The target is a bacterial hypoxanthine phosphoribosyltransferase: MIQNSRTLFMTRGEISRTIQRMGREIRRDYEGKSPLLVGVLKGSFIFMSDLVREISIPLTVDFVQAQSYVSTESTGQVSIASGPLSGLQDRHVLIVEDIVDTGTTISHLMTLFQEENPASLKLCSFLDKPYRRDVPVKVDYLGIVAPNKFVVGYGMDLDQEHRYLPDLWILGDAGSVA

The starting minibinder is: QDYKYGELVTEKGNVSFKYLDDSSSIKKTWKIVVGELKKQYDKHLKAGNYKKAKVAAENIINFSEFAAKRLEKQ

The site is mostly a run of target loops from Arg133 to Lys149, bordered by Pro130, Tyr131 and the helix spanning Glu14 to Asp29. The binder covers it with two helices and a loop-rich N-terminal segment. All structures and outcomes here are computed rather than measured. Each mutant is compared with the reference, the best design so far.

The first mutant, p.Leu20Trp + p.Asn59Leu + p.Phe63Val, is predicted to be severely damaging, and no reliable complex emerges. In the reference, binder Leu20 lies against target Leu142, Asn59 hydrogen-bonds to the backbone of target Val135 and Val137, and Phe63 covers target Pro130 and Val145. Leucine cannot make those side-chain bonds and valine fills less space, but the blame cannot be divided.

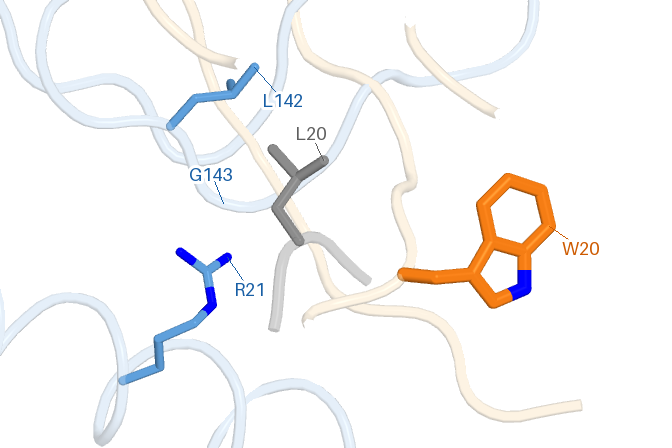
The p.Leu20Trp swap laid onto the earlier pose, with the old side chain gray, the new one orange, and target Arg21, Leu142 and Gly143 blue. Throughout, dashed lines are the polar contacts of just the one model drawn; only those that persist from model to model count as bonds in the text.

With p.Val55Arg + p.Glu65Val, a far weaker binder is expected, again without a dependable pose. One swap puts a long, charged side chain where valine met target Val135; the other removes the salt bridge to target Lys138.

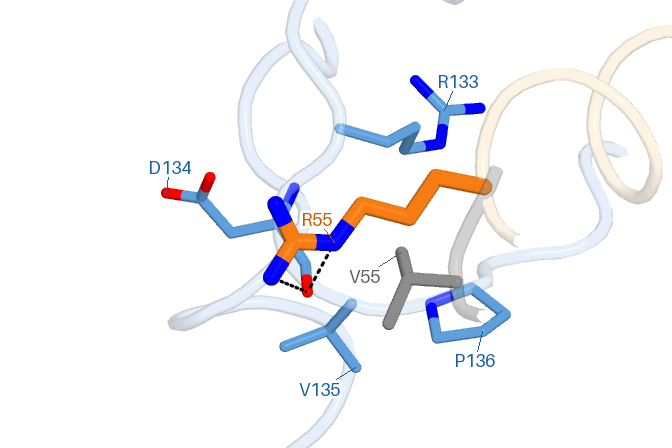
The p.Val55Arg swap beside target Arg133, Asp134, Val135 and Pro136.

The mutant p.Tyr5Gly + p.Glu36Arg + p.Gln40Lys is predicted to be advantageous and becomes the reference. Binder Tyr5 only grazed the target. In a shifted pose, binder Arg36 and Leu37 settle against target Tyr131, while Lys40 keeps glutamine's hydrogen bond to the Tyr131 backbone and adds one to that of target Arg133. Fuller engagement of this patch plausibly outweighs the lost backbone bond from binder Leu20 to target Arg21.

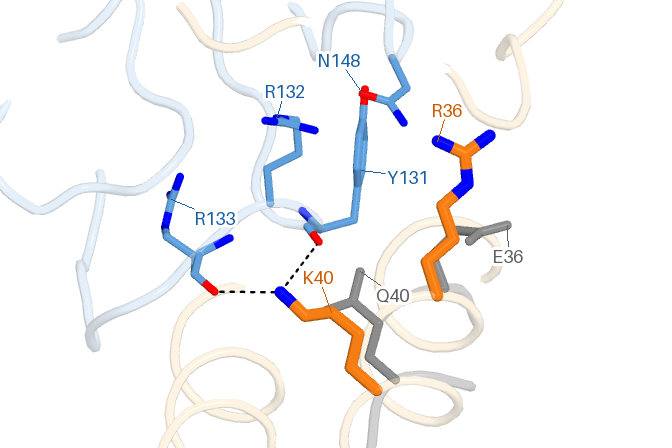
The p.Gln40Lys and p.Glu36Arg swaps near target Tyr131, Arg132 and Arg133.

Next, p.Lys18Ile + p.Glu58Lys + p.Asn62Lys is predicted to be very damaging. Isoleucine gives up binder Lys18's salt bridge to target Glu14. Both new lysines touch target Pro136, but Asn62's hydrogen bond to the target Val137 backbone disappears, as does binder Glu65's bridge to target Lys138. Added positive charge may suit this lysine-bearing loop poorly.

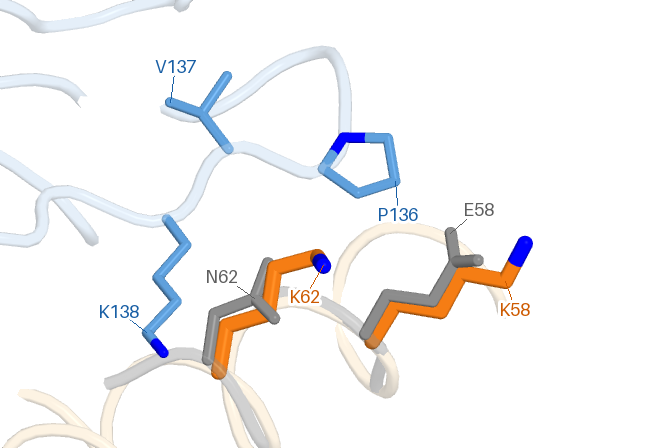
The p.Asn62Lys and p.Glu58Lys swaps beside target Pro136, Val137 and Lys138.

The combination p.Asp2Asn + p.Glu11Tyr + p.Lys73Arg is predicted to be tolerated, and the reference stays. Binder position 2 loses its backbone bonds to target Asp101 and Arg132, and Tyr11 merely brushes target Leu8. Binder Arg73 keeps the bridge to target Asp29 and now leans on target Arg28, though their charges still conflict.

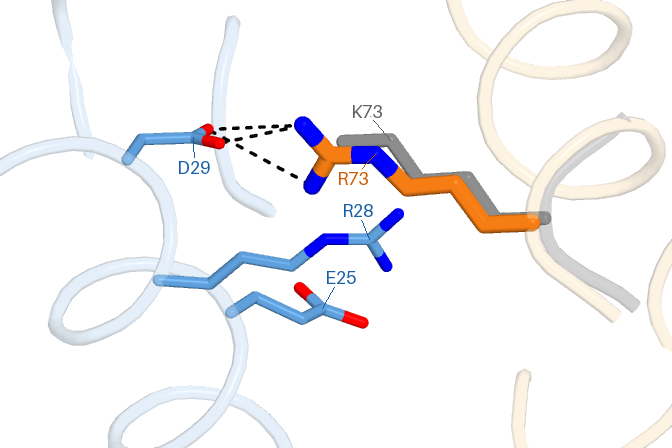
The p.Lys73Arg swap near target Glu25, Arg28 and Asp29.

A much weaker binder is expected from p.Tyr19Lys + p.Asn59Trp, which yields no trustworthy pose. Binder Tyr19 had rested on target Glu14 and hydrogen-bonded to it. Tryptophan at 59 is probably too bulky for the spot where asparagine's small amide bonded to the target backbone.

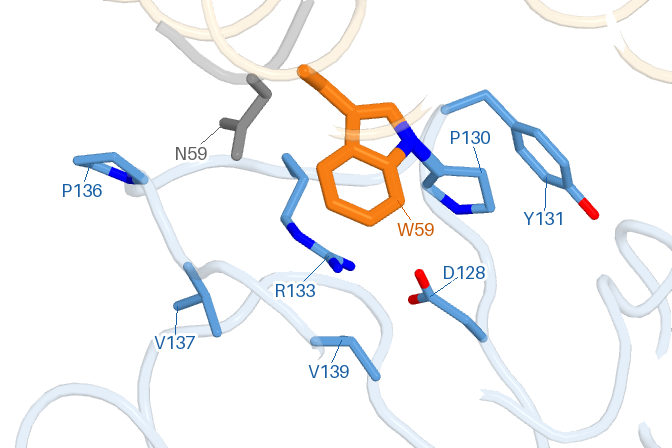
The p.Asn59Trp swap among target Pro130, Tyr131, Arg133, Pro136 and Val137.

For p.Gln1Asp + p.Phe63Leu, the predicted effect is severely damaging, with no convincing complex. Binder Gln1 had reached target Lys129, Phe150 and Val151. Leucine at 63 remains hydrophobic but may not replace the broad ring over target Pro130 and Val145, although the terminal swap could also contribute.

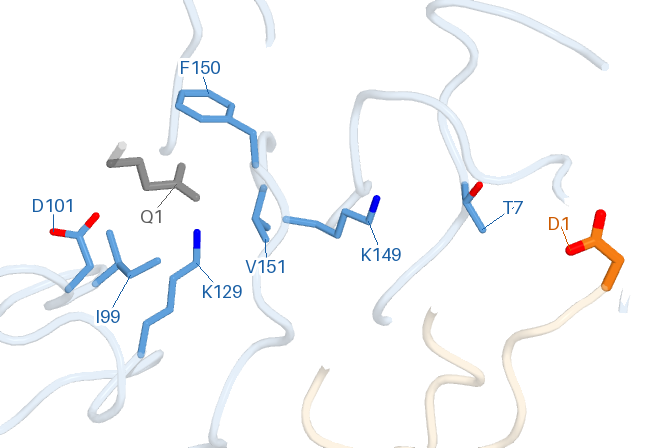
The p.Gln1Asp swap laid onto the earlier pose, near target Lys129, Phe150 and Val151.

The mutant p.Lys18Trp + p.Tyr19Glu + p.Asn62Gln is expected to be a far weaker binder. Binder Trp18 finds target Val145 and Glu19 meets target Ile144, but both positions abandon target Glu14, which a glutamate would tend to repel. Binder Gln62, just a methylene longer than asparagine, loses the bond to the target Val137 backbone.

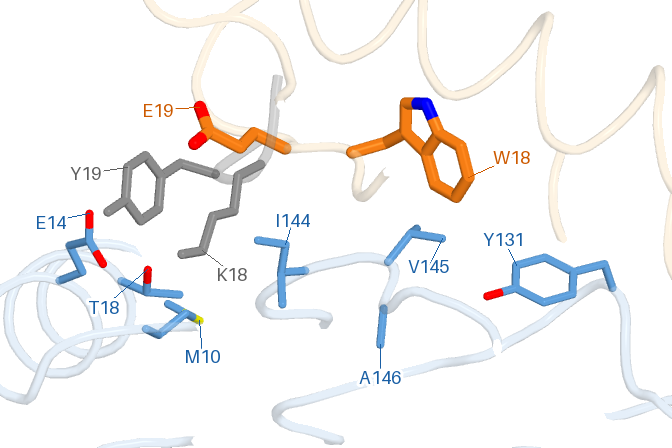
The p.Lys18Trp and p.Tyr19Glu swaps near target Glu14, Ile144 and Val145.

The pair p.Tyr3Lys + p.Glu11Trp is predicted to be tolerated, without displacing the reference. Binder position 3 lets go of target Phe150, while Trp11 gains contact with target Phe9 and Ile170. These effects may cancel, or both may matter little.

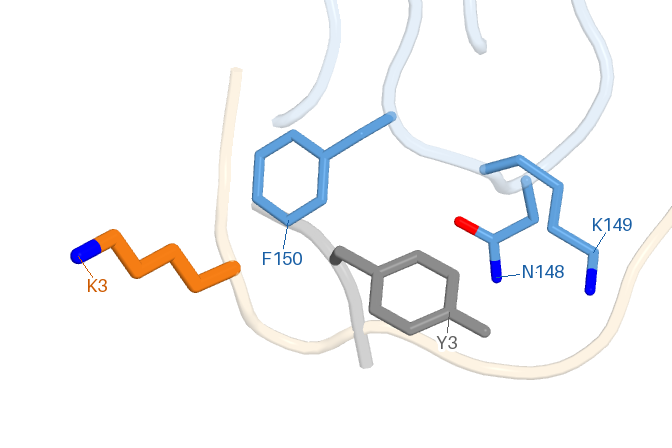
The p.Tyr3Lys swap near target Asn148, Lys149 and Phe150.

With p.Asp2Ser + p.Lys73Glu, a stronger binder is expected, and this becomes the reference. Binder Ser2 only skims target Thr7. Glu73 turns a like-charge encounter with target Arg28 into a salt bridge; it now sits near the acidic target Asp29, but binder Lys69 takes over that partner. As the pose adjusts, binder Tyr19 regains target Ile144 and Leu20 its bond to target Arg21. Better charge pairing is a plausible cause, though neither swap is tested alone.

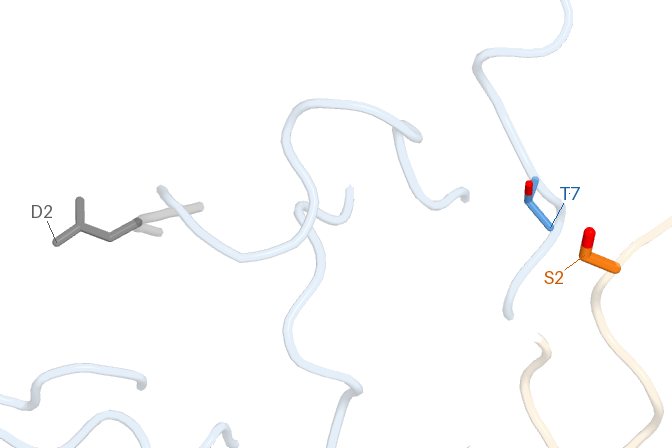
The p.Asp2Ser swap near target Thr7, with the old binder laid onto the new pose.

Then p.Thr10Gln + p.Glu11Lys + p.Glu73Asp is predicted to be tolerated, so the reference holds. Binder position 10 stays clear of the target, and position 11 loses the bridge to target Lys149 that it has in this reference. Binder Asp73 still pairs with target Arg28, suggesting that either acid serves.

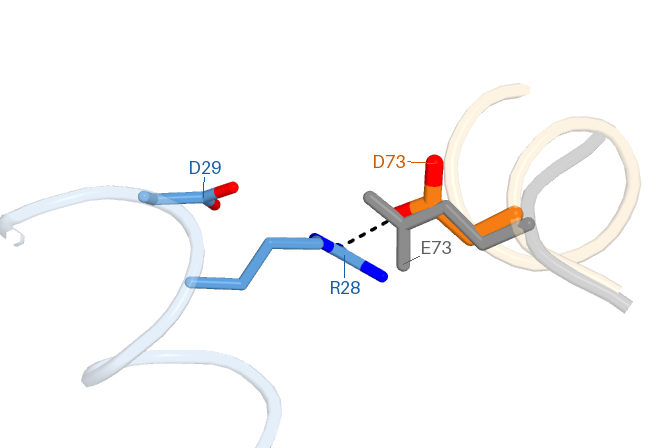
The p.Glu73Asp swap beside target Arg28 and Asp29.

The mutant p.Leu8Gly + p.Asn62Asp + p.Glu65Asn is predicted to be highly damaging. Glycine removes most of binder Leu8's packing against target Pro147 and Ile170. Binder Asp62, lacking the amide donor, loses the target Val137 backbone bond, and Asn65 no longer engages target Lys138. New contacts from binder Gln1 do not compensate.

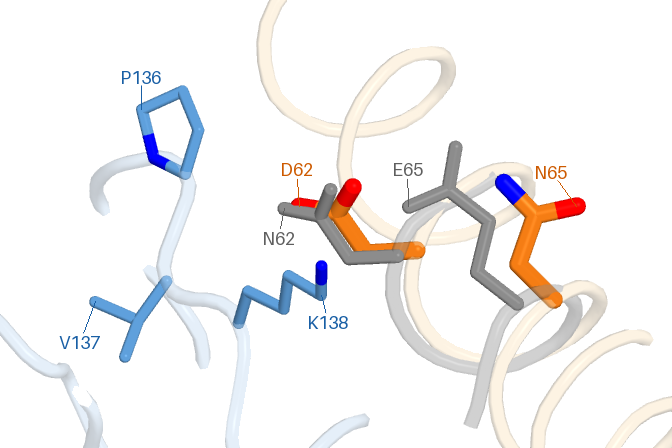
The p.Asn62Asp and p.Glu65Asn swaps beside target Pro136, Val137 and Lys138.

From p.Tyr19Asn + p.Val33Trp comes what is expected to be a much weaker binder, in a different pose where neither new residue holds the target. Asparagine cannot match binder Tyr19's coverage of target Met10, Glu14 and Ile144, and tryptophan may overfill Val33's place against target Pro130 and Val145.

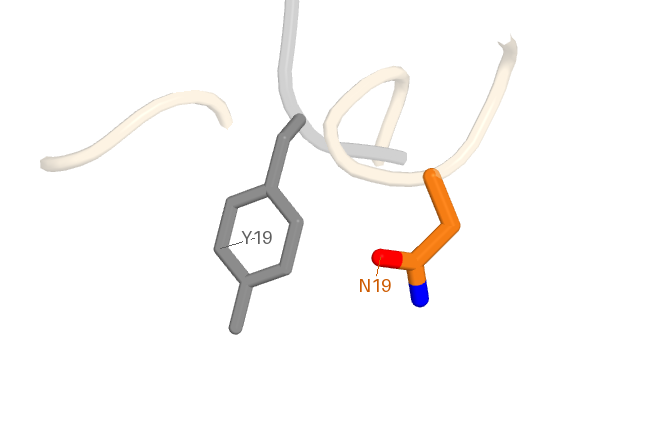
The p.Tyr19Asn swap, with the old binder laid onto the new pose and no target residue near enough to draw.

The set p.Arg36Lys + p.Lys40Asp + p.Phe66Asp is predicted to be severely damaging, leaving no credible pose. Binder Arg36 had lain on target Tyr131, and aspartate cannot donate Lys40's hydrogen bonds to the backbone there. Replacing binder Phe66 also sets a negative charge where a ring covered target Asp140 and Leu142.

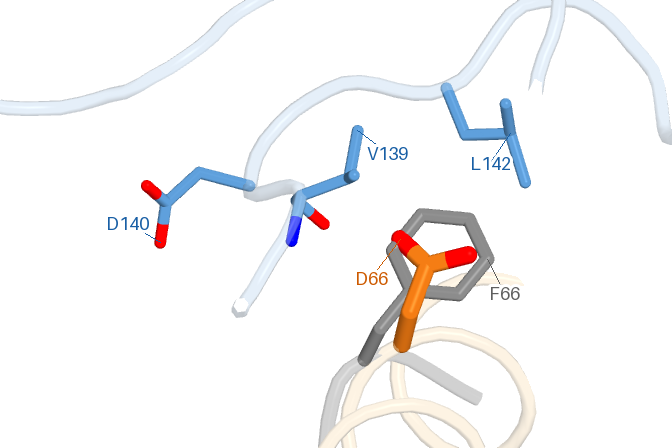
The p.Phe66Asp swap beside target Val139, Asp140 and Leu142.

The mutant p.Leu20Val + p.Glu58Lys + p.Glu65Met is expected to be a far weaker binder. The shorter binder Val20 loses target Leu142 and Arg21, and uncharged Met65 scarcely reaches target Lys138. Binder Lys58 still touches target Pro136, so the contacts do not show its part.

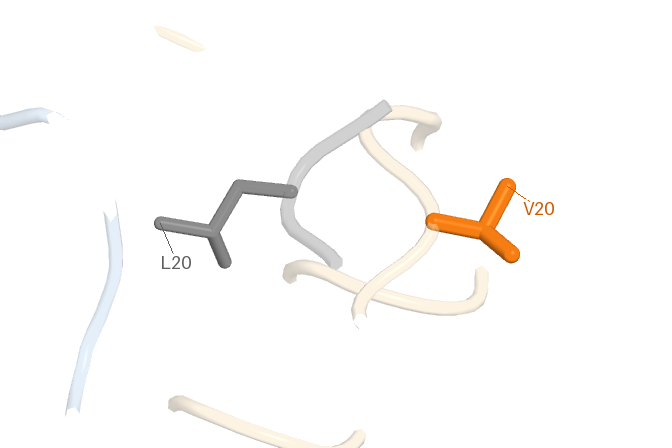
The p.Leu20Val swap, with the old binder laid onto the new pose and no target residue within drawing distance.

The best design overall carries p.Asp2Ser + p.Tyr5Gly + p.Glu36Arg + p.Gln40Lys + p.Lys73Glu. It has a confidently modelled interface and is expected to be a stronger binder than the start: QSYKGGELVTEKGNVSFKYLDDSSSIKKTWKIVVGRLKKKYDKHLKAGNYKKAKVAAENIINFSEFAAKRLEEQ

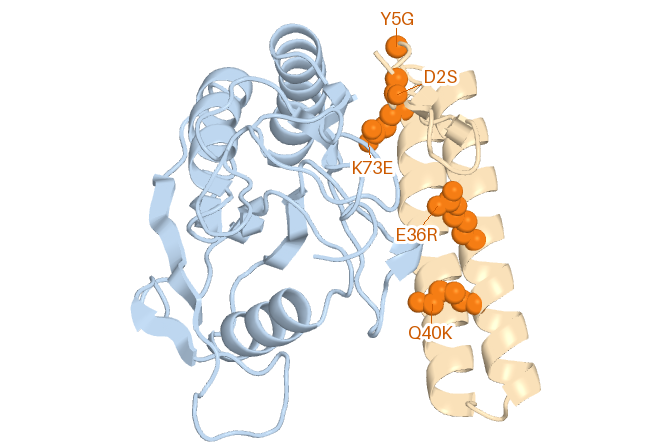
The final complex, target pale blue and binder pale orange, with side chains that differ from the start as orange spheres.

Because the swaps came in groups, the lessons for single positions are inferences. The predictions favor well-fitted hydrophobic side chains: binder Val33 and Phe63 over target Pro130 and Val145, Leu20 and Phe66 on target Leu142, Val55 on target Val135, Leu8 on target Pro147 and Ile170, and Tyr19 across target Met10, Glu14 and Ile144. They also favor asparagines at binder positions 59 and 62 for the target's Val135–Val137 backbone, and long basic residues at 36 and 40 around target Tyr131.

At the rim, the models prefer binder Glu65 opposite target Lys138 and an acid at 73 facing target Arg28, with Lys69 answering target Asp29. Binder positions 2, 3, 10 and 11 look permissive. The changes to avoid are resizing or charging the hydrophobic contacts, replacing either asparagine even with a close relative, and removing acids or adding bases near target Lys138.